The binder covers a surface of the bacterial protein phenylacetic acid degradation b where a helix, a strand and neighbouring loops present a mix of aromatic, polar and charged side chains.

The target sequence is: MNKPNDTKIYEVFARFKYDEPLHHVGTVTAPDDELAKVYAFNTYNEWQWIEMIAVPRAAVVRVIDPA

The starting binder is a nanobody: QVQLVESGGGLVQAGGTLKLSCAASGSISYIQIAAWYRQAPGKQRELVASIFSSGFIYYADSVKGRFTISKDNAENTLYLRMNSLKPEDTAVYYCKAKAVRYDYGYNYWGQGTQVTVSS

This is the structural model for those sequences.
């Protein structure tokens, strides 16, 4: 059994049109990038997205922390 | 494990207004996406509007500006307010919930409610 410390949180973004920004649609938890892609698709693929990305939360640089 | 029951459909004249409701019960705390779909006779089911747990809301181009999706967490109910209705909006409207557990999503559908818009 994979232990919980083998998984990472990914922030998932998607958009329908080239002329709009990516929108945050949710998260997935996966042990690596390849499974994150599968989980993001299975969880959030609802309709005809033109782009979906998954960003490791650990790679996020916080510029301004909320008060 | 999620049960969805739609209501509020009916017959309305073009230009009219209807408000659809979708009552949810069961394991509702895991719902990540709630949506309305519709299917007209002889056509494929299409997405009308969706609301994500992140707060993102999407509308199909054909309904943007006329329809409003919303939810009431205290009542566990999803709504679709439909203004300026057109005959082309005639369809069976379905409520959908995607519940996510252990990185797997489960789709649940209601039975549908008929909306008929007369010219």
């Amino acid at each position: 059994m994979n232990k919980p410390n083998d998984t990472k949180i990914y922030e998932v973004f998607a958009r329908f049109k080239y002329d709009e920004p990516l929108h945050h649609v949710g998260t997935v938890t996966a042990p690596d990038d390849e499974l994150a892609k599968v989980y993001a698709f299975n969880t959030y693929n609802e309709w005809q997205w033109i782009e979906m990305i998954a960003v490791p939360r650990a790679a996020v640089v916080r510029v301004i922390d909320p008060a | 494990q999620v049960q969805l029951v739609e209501s509020g459909g009916g017959l309305v004249q073009a230009g009219g207004t209807l408000k659809l409701s979708c009552a949810a019960s069961g394991s509702i705390s895991y719902i990540q996406i709630a949506a309305w779909y519709r299917q007209a006779p002889g056509k494929q089911r299409e997405l009308v509007a969706s609301i994500f747990s992140s707060g993102f809301i999407y509308y199909a181009d054909s309904v943007k500006g006329r329809f409003t999706i919303s939810k009431d967490n205290a009542e566990n109910t999803l709504y679709l307010r439909m203004n300026s209705l057109k005959p082309e909006d005639t369809a069976v409207y379905y409520c959908k919930a995607k519940a996510v557990r252990y990185d797997y999503g489960y789709n649940y559908w209601g039975q549908g409610t008929q909306v008929t818009v007369s010219s």

Residues are numbered sequentially along each chain, not by an antibody scheme. Every structure and effect on binding described here is computed rather than measured.

## Valine 100 to serine

The first mutant changes valine 100 to serine in CDR3, the binder's third complementarity-determining region. The starting design cannot be placed reliably on the target, so the valine's contacts are unknown. Predicted affinity increases greatly, and the mutant becomes the current lead. Ser100 rests against target Thr43, suggesting that a small polar group suits this part of the helix.

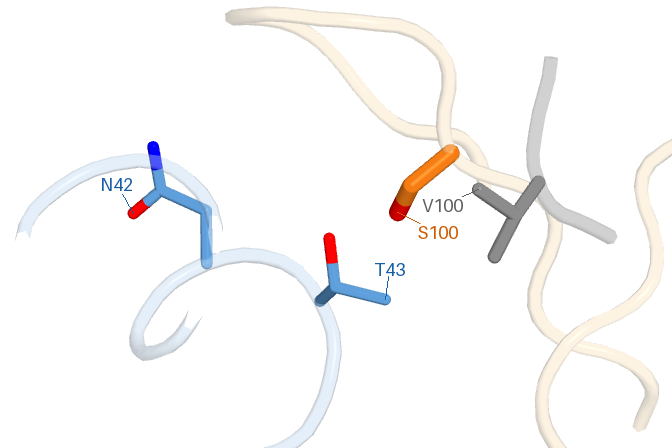
Valine 100 to serine beside target Asn42 and Thr43, with the old side chain gray, the new one orange and target residues blue. Here and below, any dashes link polar atoms that lie close in one sampled model; the discussion ignores those that don't recur across predictions.

## Phenylalanine 52 to isoleucine

In CDR2, phenylalanine 52 to isoleucine removes a ring nestled among target Val25, Tyr44, Trp47 and Trp49. The mutant severely underperforms the current lead in silico. No reliable pose emerges, perhaps because a smaller, branched side chain cannot fill this aromatic pocket.

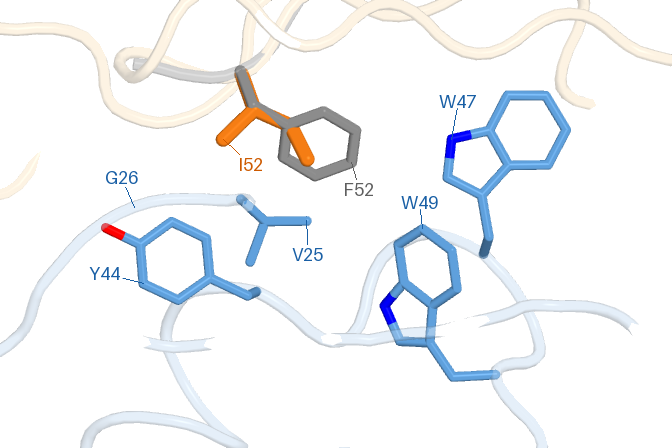
Phenylalanine 52 to isoleucine, overlaid on the earlier pose, with target Val25, Tyr44, Trp47 and Trp49.

## Tyrosine 102 to tryptophan

Changing tyrosine 102 to tryptophan enlarges a CDR3 ring that lies against target Tyr39. This is predicted to weaken binding sharply. The binder's placement becomes uncertain, so excess bulk is only a possible explanation.

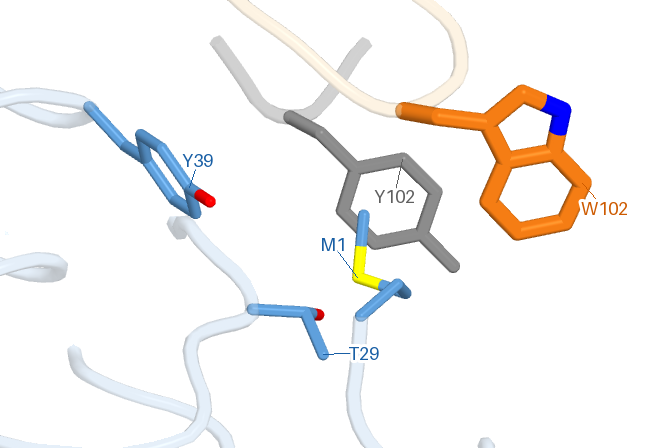
Tyrosine 102 to tryptophan, overlaid on the earlier pose, with target Thr29 and Tyr39.

## Tyrosine 58 to glutamine

The replacement of tyrosine 58 to glutamine alters a CDR2 residue touching target Phe16 and Trp47. The mutant outperforms the current lead in silico and takes its place. Glutamine touches the same residues, so the contacts do not explain the gain.

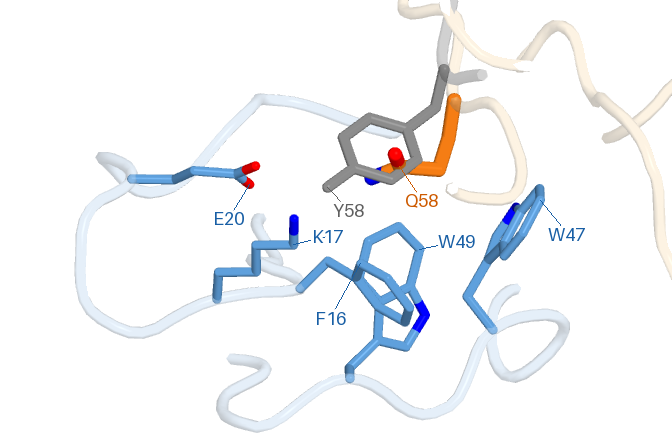
Tyrosine 58 to glutamine near target Phe16, Lys17 and Trp47.

## Lysine 98 to asparagine

Changing lysine 98 to asparagine shortens a CDR3 side chain that hydrogen-bonds to the target backbone at Asn42 and Thr43, leans on Thr43 and forms a salt bridge with Glu46. Predicted affinity decreases. Asparagine only grazes Thr43, probably lacking the necessary reach and charge. Binder Ile33 and Ser100 also lose contact with target Glu46 and Thr43, respectively.

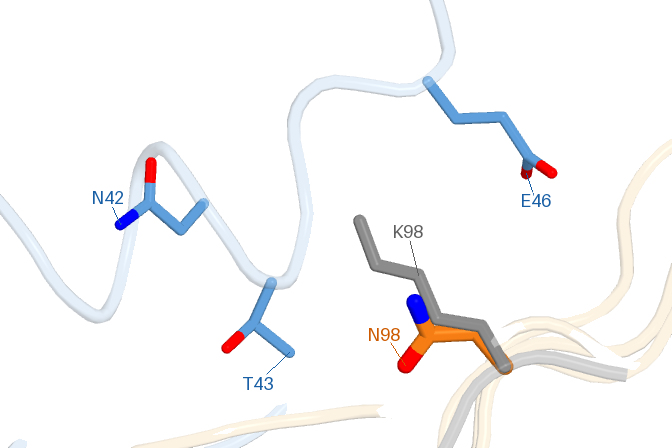
Lysine 98 to asparagine with target Asn42, Thr43 and Glu46.

## Serine 50 to isoleucine

In CDR2, serine 50 to isoleucine replaces a residue that both touches and hydrogen-bonds to target Trp47. This is expected to hurt considerably. Isoleucine meets target Glu46 instead, while binder Leu47, Phe52 and Phe56 part from target Glu46, Trp47 and Val25, respectively. Trading the hydroxyl for bulk appears to unsettle the surrounding interface.

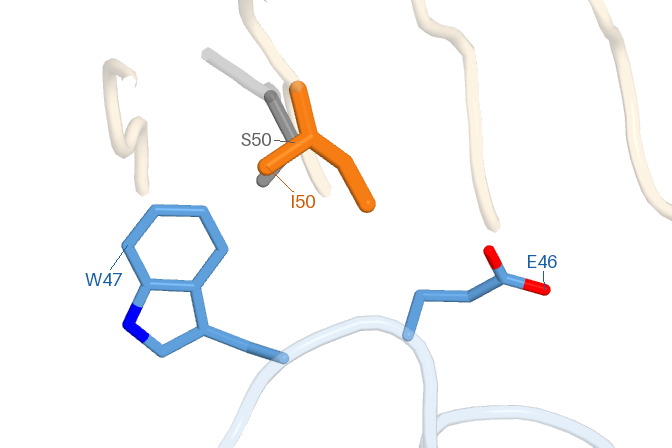
Serine 50 to isoleucine beside target Glu46 and Trp47.

## Tyrosine 59 to arginine

Changing tyrosine 59 to arginine adds charge at a CDR2 position that merely brushes target Trp47. Predicted affinity is essentially unchanged, and tyrosine stays. Although binder Ser50 gains a hydrogen bond to target Glu46, arginine itself remains just as peripheral, which may explain the tolerance.

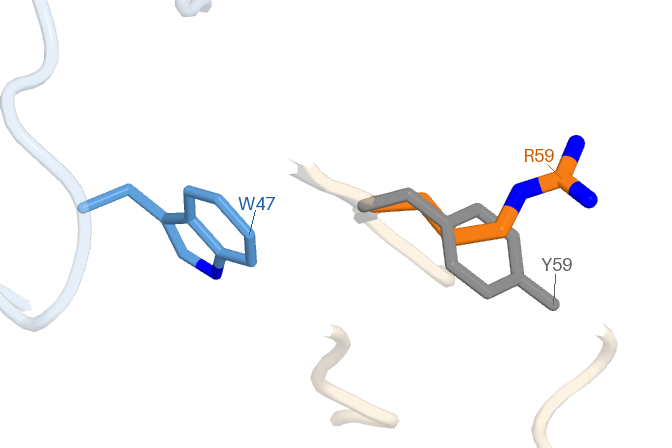
Tyrosine 59 to arginine near target Trp47.

## Lysine 98 to tyrosine

With lysine 98 to tyrosine, a ring replaces the amine that engages target Glu46 and the backbone of Asn42 and Thr43. Predicted affinity decreases steeply. Tyrosine lies against Thr43 without the hydrogen bonds or salt bridge, and binder Ile33 and Ser100 lose the same contacts as with asparagine. Both mutants point to a need for lysine's charged tip.

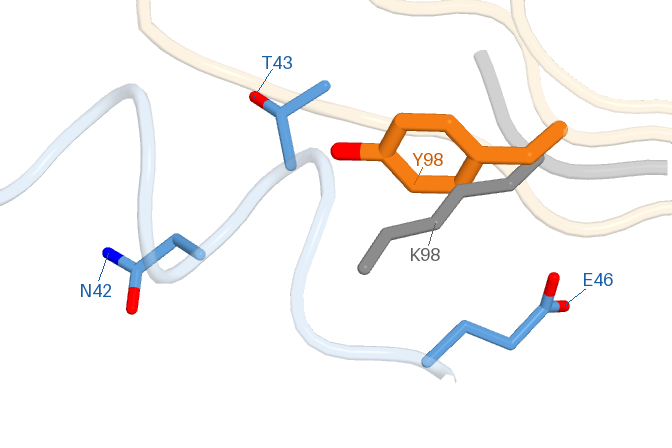
Lysine 98 to tyrosine with target Asn42, Thr43 and Glu46.

## Serine 54 to asparagine

Changing serine 54 to asparagine lengthens a CDR2 residue that sits against target His24 and Val25 and hydrogen-bonds to their backbone. The mutant roughly matches the current lead in silico and is not kept. Asparagine bonds to the backbone and side chain of His24 and still touches Val25, while binder Gln32 and Gln58 lose contact with target Tyr44 and Phe16, respectively. Gains and losses may cancel.

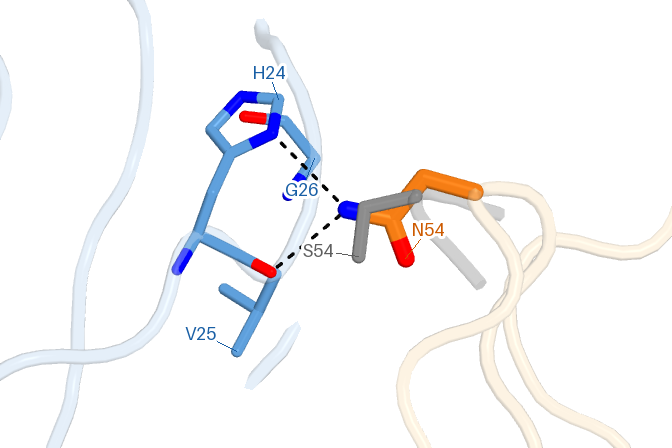
Serine 54 to asparagine along target His24, Val25 and Gly26.

## Phenylalanine 56 to tyrosine

In CDR2, phenylalanine 56 to tyrosine adds a hydroxyl to a ring contacting target His23, Val25 and Trp49. This is expected neither to help nor to hurt, and phenylalanine remains. Tyrosine loses Val25 but keeps His23 and Trp49, which apparently suffices.

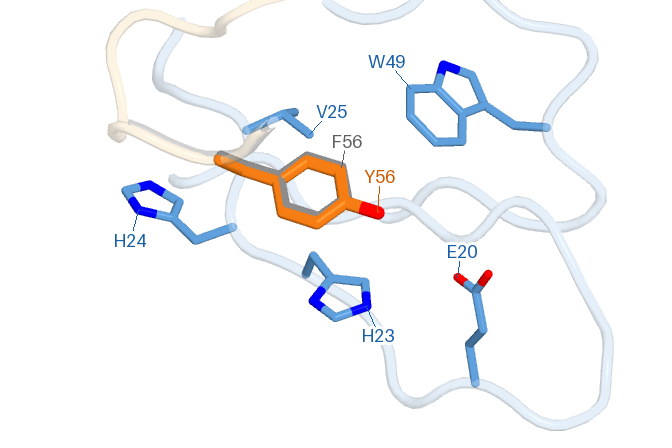
Phenylalanine 56 to tyrosine with target His23, Val25 and Trp49.

## Tyrosine 102 to phenylalanine

Changing tyrosine 102 to phenylalanine strips the hydroxyl from a ring that, in the current lead, touches target Thr29. Predicted affinity holds steady, so tyrosine is retained. The new ring settles against target Tyr39, and the hydroxyl seems dispensable.

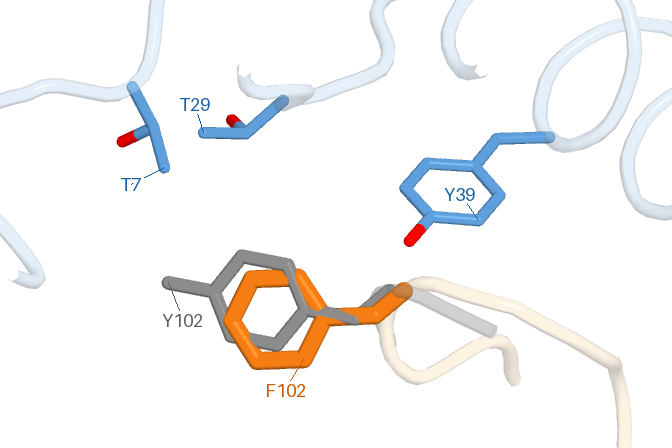
Tyrosine 102 to phenylalanine near target Thr7, Thr29 and Tyr39.

## Aspartate 103 to asparagine

In CDR3, aspartate 103 to asparagine neutralizes a residue resting on target Tyr39. The mutant performs much like the current lead in silico and is set aside. The Tyr39 contact persists, suggesting that charge matters little here, although binder Ser100 and Tyr102 disengage from target Thr43 and Thr29, respectively.

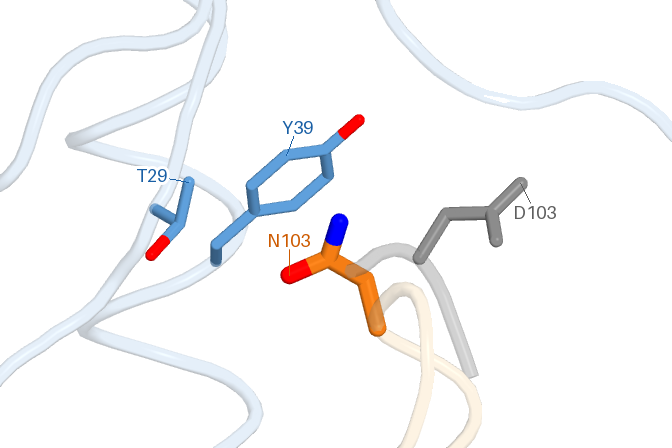
Aspartate 103 to asparagine near target Thr29 and Tyr39.

## Serine 54 to phenylalanine

Changing serine 54 to phenylalanine puts a ring where a hydroxyl bonds to the target backbone at His24 and Val25. This is predicted to weaken binding greatly, and no dependable pose remains. Since asparagine is tolerated, the strand probably needs a compact hydrogen-bonding partner.

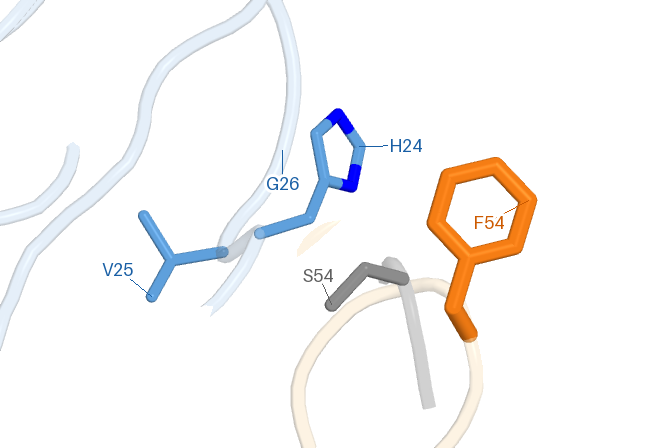
Serine 54 to phenylalanine with target His24, Val25 and Gly26.

## Glycine 105 to tyrosine

With glycine 105 to tyrosine, a CDR3 position lacking consistent target contact acquires a side chain. The replacement is predicted to strengthen binding and joins the current lead. The ring covers target Asn42 and Thr43, likely helping by extending the interface over the helix.

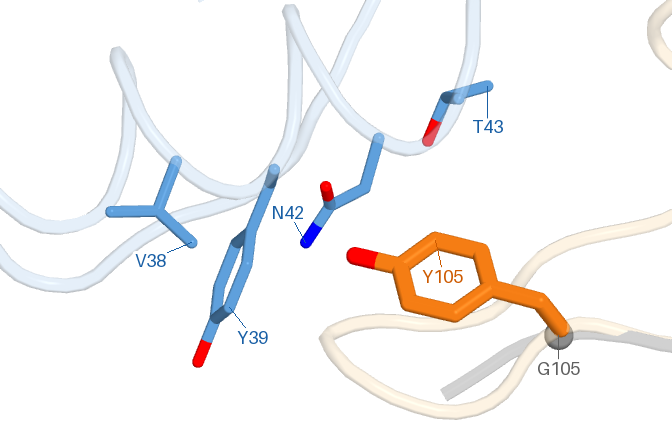
Glycine 105 to tyrosine with target Val38, Tyr39, Asn42 and Thr43.

## Glutamine 58 to histidine

Changing glutamine 58 to histidine returns a ring to the position touching target Phe16 and Trp47. The mutant underperforms in silico. Those contacts persist and binder Tyr105 gains a hydrogen bond to target Asn42, but binder Lys98 loses its salt bridge to target Glu46. That distant loss may contribute, though local contacts leave the preference for glutamine unexplained.

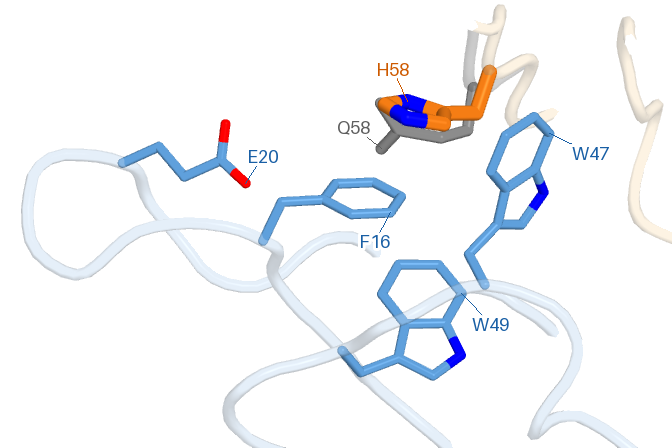
Glutamine 58 to histidine near target Phe16 and Trp47.

## Phenylalanine 52 to valine

Changing phenylalanine 52 to valine shrinks the residue seated among target Val25, Tyr44, Trp47 and Trp49. A large decrease in predicted affinity follows. Valine reaches only Val25, which, together with the isoleucine result, suggests that the pocket needs a broad ring.

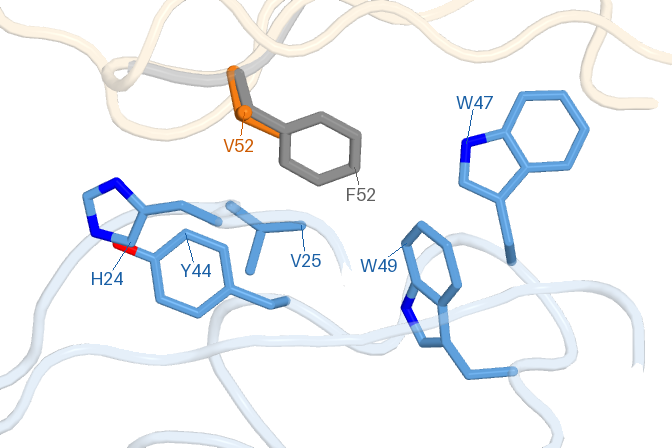
Phenylalanine 52 to valine with target Val25, Tyr44, Trp47 and Trp49.

## What the target favors

The best design combines valine 100 to serine, tyrosine 58 to glutamine and glycine 105 to tyrosine. It far outperforms the start in silico and has a confidently modelled interface.

Its sequence is: QVQLVESGGGLVQAGGTLKLSCAASGSISYIQIAAWYRQAPGKQRELVASIFSSGFIQYADSVKGRFTISKDNAENTLYLRMNSLKPEDTAVYYCKAKASRYDYYYNYWGQGTQVTVSS

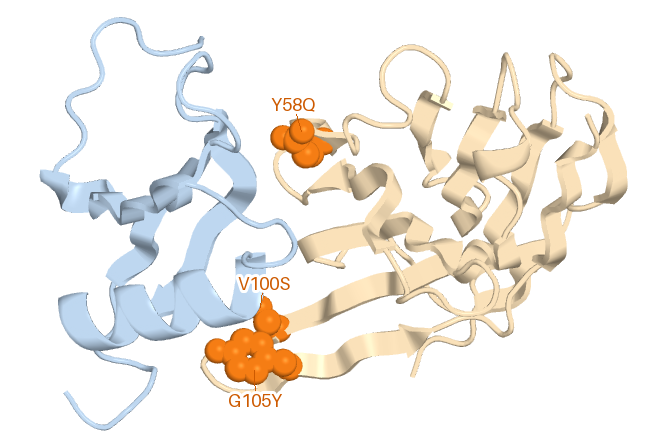
The final complex, with the target pale blue, the binder pale orange and side chains that differ from the start as orange spheres.

In CDR2, the predictions favor phenylalanine at binder position 52 for the target's aromatic pocket, flanked by compact hydrogen-bonding residues: serine at 50 for target Trp47, and serine or asparagine at 54 for the strand. Position 58 prefers glutamine to either ring tested, while 56 accepts phenylalanine or tyrosine.

In CDR3, they favor lysine at 98 to engage the helix backbone and target Glu46, which also pairs with binder Lys96 and hydrogen-bonds to framework Tyr37. Serine suits position 100, where it hydrogen-bonds to target Thr43 in the final model, and tyrosine at 105 adds packing alongside. Position 102 accepts tyrosine or phenylalanine.

The predictions argue against smaller aliphatic residues at 52, bulky hydrophobic ones at 50 or 54, tryptophan at 102 and loss of the lysine at 98. The charge changes tested at 59 and 103 make little predicted difference.